Biochemist: The target is a phytohormone-binding protein-like protein from Pentapetalae, possibly just one domain of it. Where does our nanobody sit?

Structural biologist: Against a largely hydrophobic site formed by helices, strands and loops. All structures and binding effects here are computed, not measured, and may be mistaken.

Biochemist: The target sequence is: MVKEIKTEAKVSVGIEALWKALAKDVASVTPKVIPNLVKNVEVTEGDGGIGTVFLFNFGSDVPKMSYQKEKIVELDEAVHKIGLQVIEGGHLNFGFSSYKTTFQLTPIQEEERFIMLRCV

The starting nanobody, numbered sequentially along its chain, is: QVQLVESGGGSVQAGGSLRLSCAASGSIASFGVVAWFRQAPGKGREGVAVIYYGPYYYDAVKGRFTISQDNAKNTLYLQMNSLKPEDTAMYYCAANENPSLFMAIFMSLLAQYWGQGTQVTVSS

Predicted structure:
Amino acid sequence: MVKEIKTEAKVSVGIEALWKALAKDVASVTPKVIPNLVKNVEVTEGDGGIGTVFLFNFGSDVPKMSYQKEKIVELDEAVHKIGLQVIEGGHLNFGFSSYKTTFQLTPIQEEERFIMLRCV
Amino acid sequence: QVQLVESGGGSVQAGGSLRLSCAASGSIASFGVVAWFRQAPGKGREGVAVIYYGPYYYDAVKGRFTISQDNAKNTLYLQMNSLKPEDTAMYYCAANENPSLFMAIFMSLLAQYWGQGTQVTVSS
């Protein structure tokens, strides 16, 4: 059974800056933006395209998760869309048989961006 | 549809305590990610504490602040002890229904709901 949760957020940053953080710089910025949740991020496969695997290692204060691996399974730079599939650990240990998150950035009135989240 | 309203801010001497509340309107049984952020004048918004499968604290407040959630009251709390002048800021609560790791990582940018803020001023 597939459950889908769609959420949207309006943000005041430029679409290219947000895209860079979400799609390009996740491994380098994640420990800086939430340091006591994510200890480090390793790229274990790939070079940033489809098939790239991120290993998120969680800090010692995370009582229920030690790591989560996510793979890029959708990537369209022209329309700012990225899909990430949990392939090991994390949500798969919390009762999910699969877990995929898709982000779609869309300019609206040049000051607004939308993000869509899909959970399985 | 969900509105978040902060309260409990005010002025206090260094070493004092305050308890911030964030009341959620609407029928939210639980959030996937909840957080407190703060912004001092002339500075960017910075993280304070997050609940995402447990509580997490930024280093500046760890050991002094406690984040908690009372689902029966639809209220988030931030207990602030041993306050310092550098804690002076506008404090905002934020929430997101989805438990995505990327939403938790980028909560400051991507949060679905934000409160209006409550001012905390700590004098030396």

In the first round, is Y52V/P99Y/L110R affinity-enhancing, affinity-reducing or neutral?

Structural biologist: Strongly affinity-reducing, by prediction. In the parent sequence, our best design so far, CDR2's Y52 touches target L37, while in CDR3, P99 hydrogen-bonds through its backbone to target H91 and L110 meets target L18. The variant has no reliable pose, and no single substitution can be blamed.

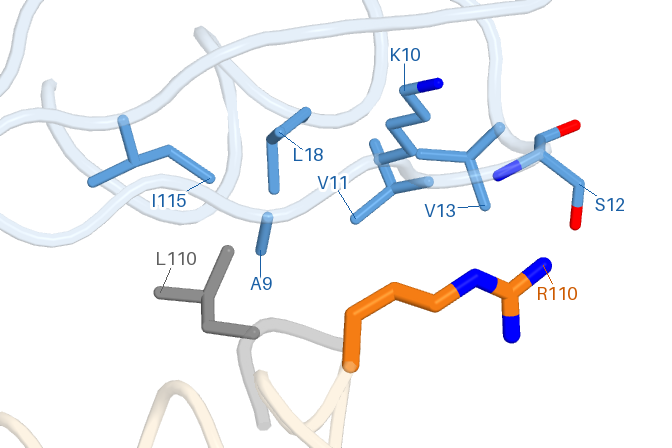
L110R, overlaid on the earlier pose near target V11, V13 and L18, with the old side chain gray, the new orange and target residues blue. Dashes in these pictures mark polar contacts in a single prediction; the text goes by what most predictions agree on, which may be fewer bonds.

Biochemist: Would you label F106P, in CDR3, beneficial, detrimental or neutral?

Structural biologist: Highly detrimental in the model. F106 lies against the target's helical A21, L22 and V29; with proline, no convincing complex emerges. Proline probably both loses that coverage and constrains the backbone.

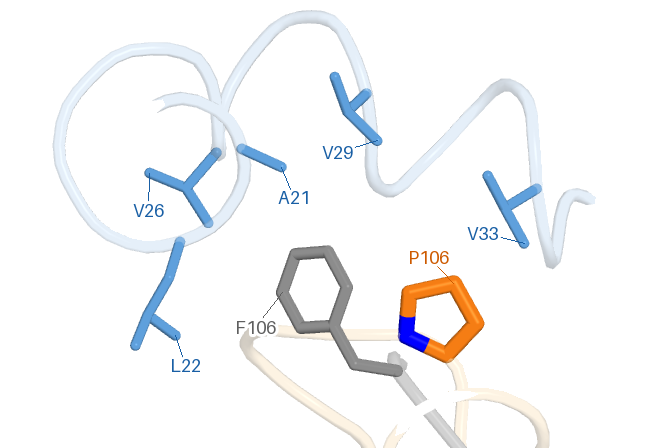
F106P beside target A21, L22 and V29.

Biochemist: Does F102S push affinity up or down?

Structural biologist: Far down, the prediction says. This CDR3 ring nestles among target V26, F56, E70, L84 and F103. Small, polar serine presumably leaves that pocket unfilled, and the placement becomes uncertain.

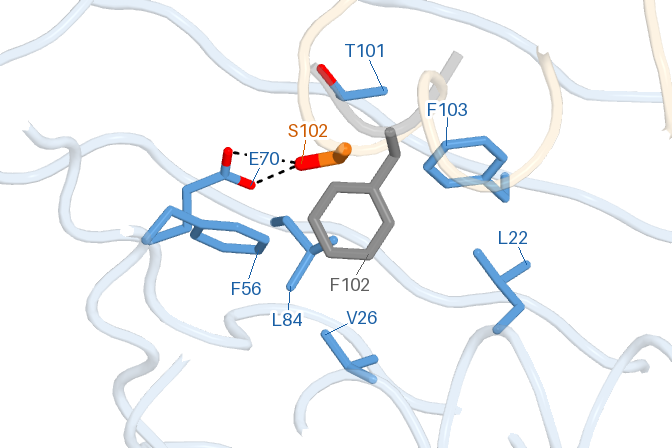
F102S among target V26, F56, L84 and F103.

Biochemist: Is complex formation favoured or disfavoured by L110M?

Structural biologist: Favoured, as modelled, so it enters the parent sequence. Leucine reaches only target L18; methionine adds L22, F103 and M116, perhaps because its flexible chain extends further. Binder F106 also gains target V26, and binder L109 gains L18.

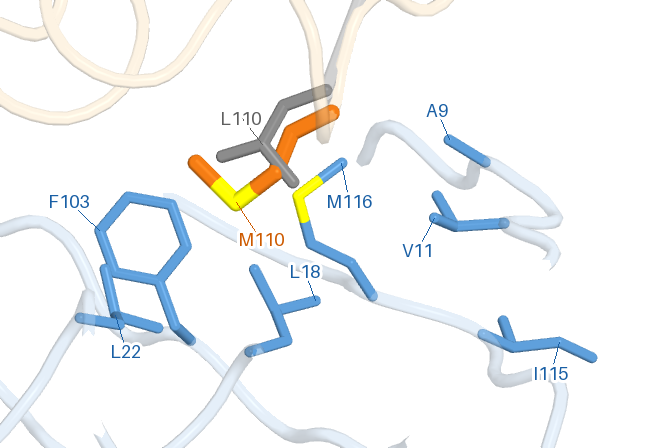
L110M near target L18, L22, F103 and M116.

Biochemist: True or false: with N96Y, the nanobody binds less well than the parent sequence.

Structural biologist: True, predicted binding is much poorer, without a dependable pose. N96, in CDR3, has no stable target contact, so contacts don't explain this. Tyrosine might disturb the loop's shape.

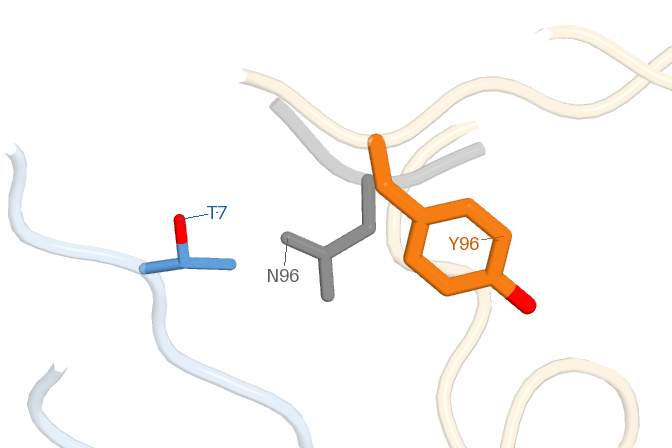
N96Y with target T7.

Biochemist: How would you classify Y52V alone?

Structural biologist: Affinity-reducing, according to the prediction. Tyrosine rests on target L37, whereas valine seems too short to hold any contact. Its neighbours rearrange too: binder Y56 trades target V62 for I34 and N36, and binder Y57 loses its backbone hydrogen bond to N36.

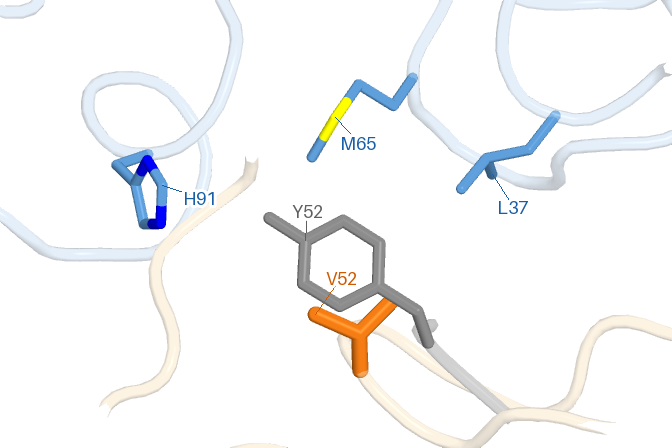
Y52V near target L37, M65 and H91.

Biochemist: Which label suits V50F/S100Q/L101W?

Structural biologist: Severely detrimental, as computed, with no trustworthy placement. CDR2's V50 grazes target I34. In CDR3, S100 touches target T101 and makes a backbone hydrogen bond to target Y99, while L101 meets target F56 and F58. Every replacement is larger, so crowding is plausible, but I can't say where.

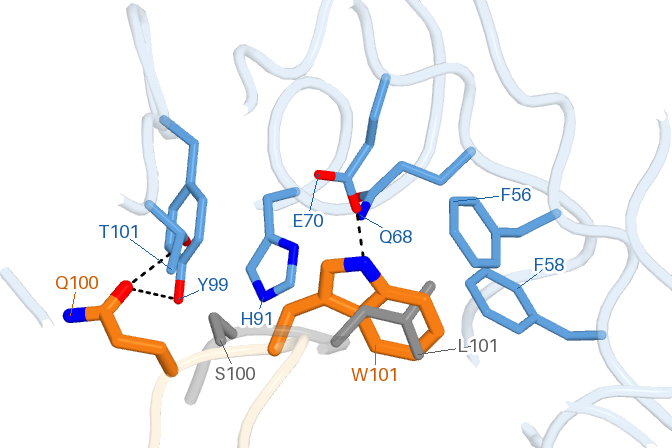
L101W and S100Q near target F56, F58, Y99 and T101.

Biochemist: Which way does L109M move affinity?

Structural biologist: Neither way, the model suggests, so leucine stays. This CDR3 residue keeps target L18 and adds V13 as methionine, but an extra contact needn't bring an advantage.

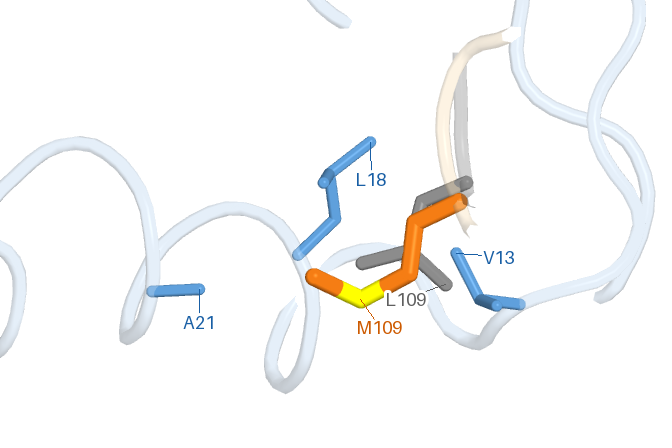
L109M beside target V13 and L18.

Biochemist: Does L101N favour the complex?

Structural biologist: It is predicted to disfavour it heavily, leaving the pose unresolved. Leucine sits against target F56 and F58, and a similarly sized polar amide is probably a poor partner for those rings.

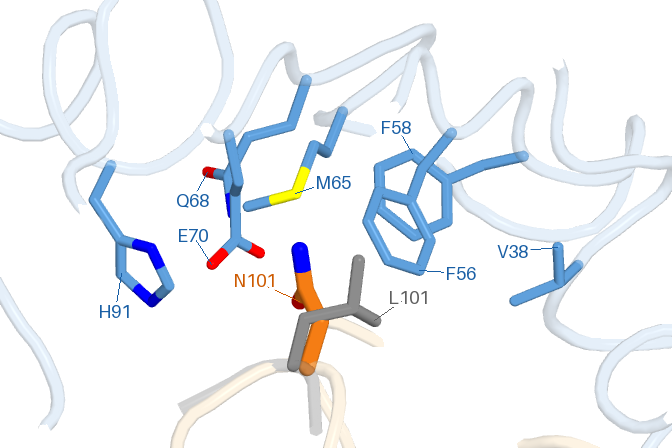
L101N near target F56 and F58.

Biochemist: True or false: F106I weakens binding.

Structural biologist: True, in the prediction. Isoleucine keeps target L22 but exchanges A21, V26 and V29 for F103 and L117. Binder I105 also loses target F56, and binder L109 loses L18. Hydrophobicity alone seems insufficient; the ring's shape apparently suits this helical surface.

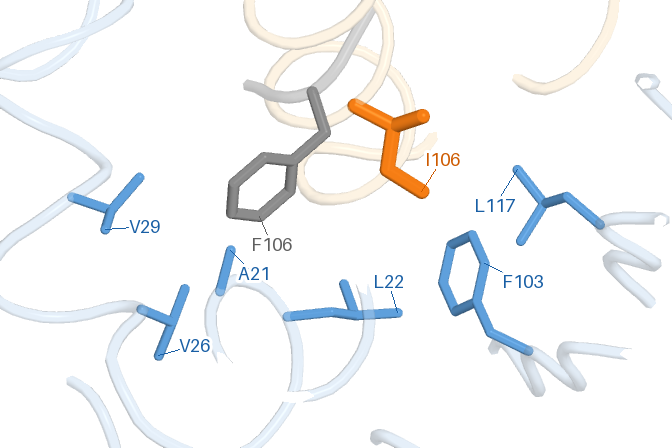
F106I among target L22, V29, F103 and L117.

Biochemist: Is Y56V, in CDR2, enhancing, reducing or neutral?

Structural biologist: Affinity-enhancing in the model, and it joins L110M in the parent sequence. Tyrosine touches target L37 and V62; valine touches N36 and L37, while binder Y58 loses its packing against target V33. A compact side chain may fit this loop better, though the contacts don't clearly explain the gain.

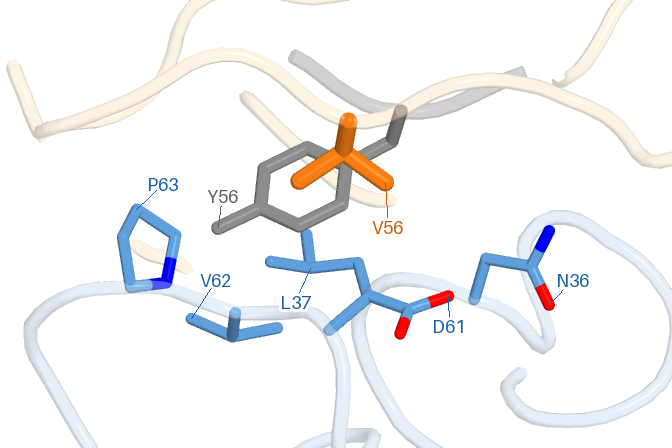
Y56V near target N36, L37 and V62.

Biochemist: And your label for F106R?

Structural biologist: Very detrimental, by prediction. Arginine hydrogen-bonds to the backbone of target A21 and retains L22, but gives up the ring's packing against A21, V26 and V29. That bond probably can't repay placing a charge in greasy surroundings.

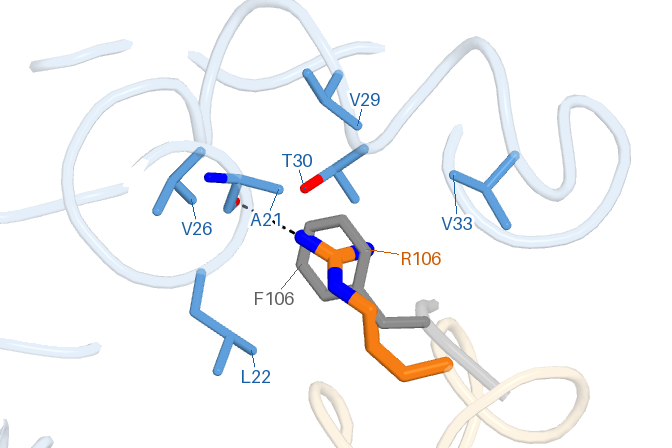
F106R beside target A21, L22, V26 and V29.

Biochemist: Does G54F/P99D/M110L send affinity up or down?

Structural biologist: Up, as computed, and all three carry forward. In CDR2, glycine only brushes target P63, whereas F54 covers P63, K64, M65 and F94. D99 keeps proline's backbone bond to target H91 and its packing on target Y99, adding a hydrogen bond to that tyrosine. Restoring L110 swaps target L18, L22 and F103 for L117. Binder Y53 and N98 lose hydrogen bonds to target H91 and Y99, respectively. The new ring and aspartate are plausible contributors, but neither is tested alone.

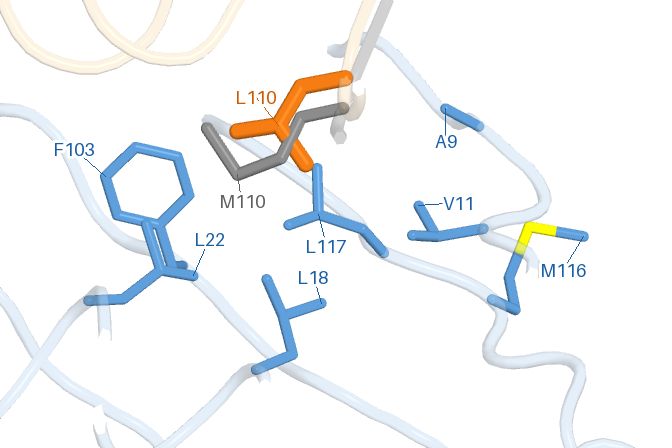
M110L near target L18, L22, F103 and L117.

Biochemist: Is the complex favoured or disfavoured by M103A?

Structural biologist: Neither, as modelled, so methionine remains. It contacts target F103 and C119 from CDR3, while alanine merely skims M116. Those contacts seem dispensable, or are offset as binder V56 gains target I34 and binder I105 gains V33.

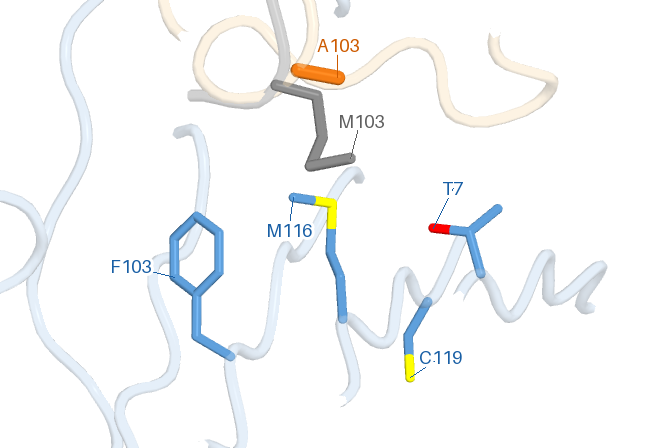
M103A near target F103, M116 and C119.

Biochemist: True or false: E97A binds less well than the parent sequence.

Structural biologist: False; it is expected to bind about as well, and we keep glutamate. Either residue at this CDR3 position hardly reaches target I5 and T7, so the charge probably contributes little.

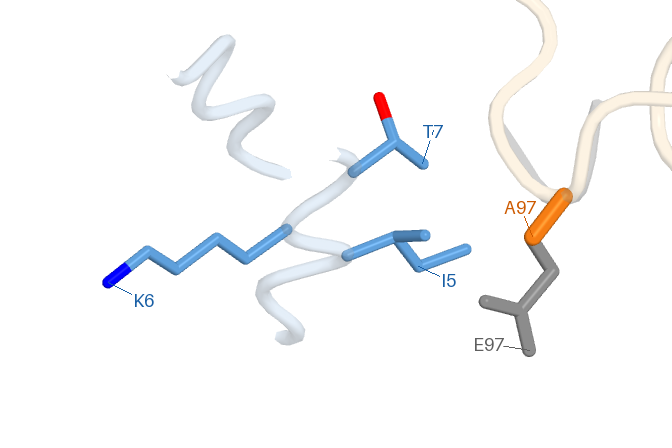
E97A beside target I5 and T7.

Biochemist: How would you classify Y52K/N98F/L110F?

Structural biologist: Sharply affinity-reducing, by prediction. Y52 now touches target L37 and M65 and hydrogen-bonds to H91; lysine holds none of these. In CDR3, N98 touches target I5 and hydrogen-bonds to T7, whereas phenylalanine only packs against T7 and M116. F110 trades target L117 for V11, L18 and F114. Losing Y52 echoes the Y52V result, but the blame can't be separated.

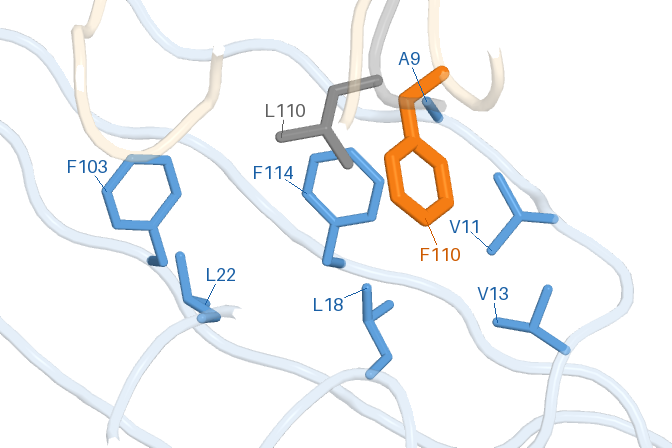
L110F near target V11, L18 and F114.

Biochemist: Which design comes out best overall?

Structural biologist: The one carrying G54F/Y56V/P99D, with position 110 back to leucine. It is predicted to bind far better than the start, with a confidently modelled interface: QVQLVESGGGSVQAGGSLRLSCAASGSIASFGVVAWFRQAPGKGREGVAVIYYFPVYYDAVKGRFTISQDNAKNTLYLQMNSLKPEDTAMYYCAANENDSLFMAIFMSLLAQYWGQGTQVTVSS

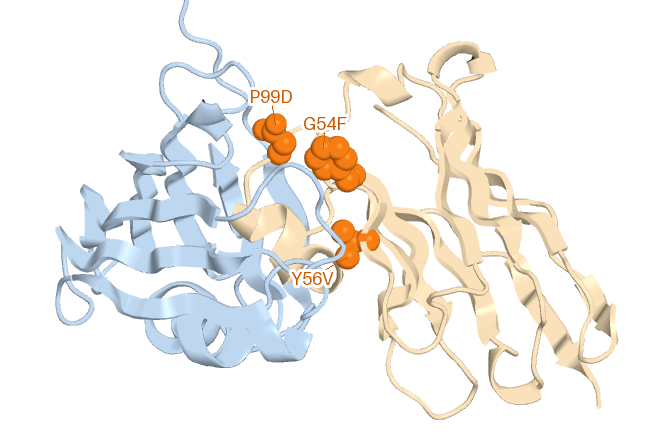
The final complex, target pale blue and nanobody pale orange, with side chains differing from the start as orange spheres.

Biochemist: What does this target want from a binder?

Structural biologist: The predictions favour a hydrophobic CDR3 core: aliphatic L101 against target F56 and F58, aromatic F102 in the pocket by V26 and L84, and aromatic F106 on the helical surface. Leucine or methionine suits binder position 110, while positions 97, 103 and 109 tolerate the substitutions tried. In CDR2, they favour tyrosine at 52 and compact valine at 56, both by target L37. Binder F54 over the target's P63–M65 loop and binder D99 bonded to target Y99 have support only in combination. They argue against polar or charged residues in that core, proline or isoleucine at 106, shrinking Y52, and tyrosine at 96.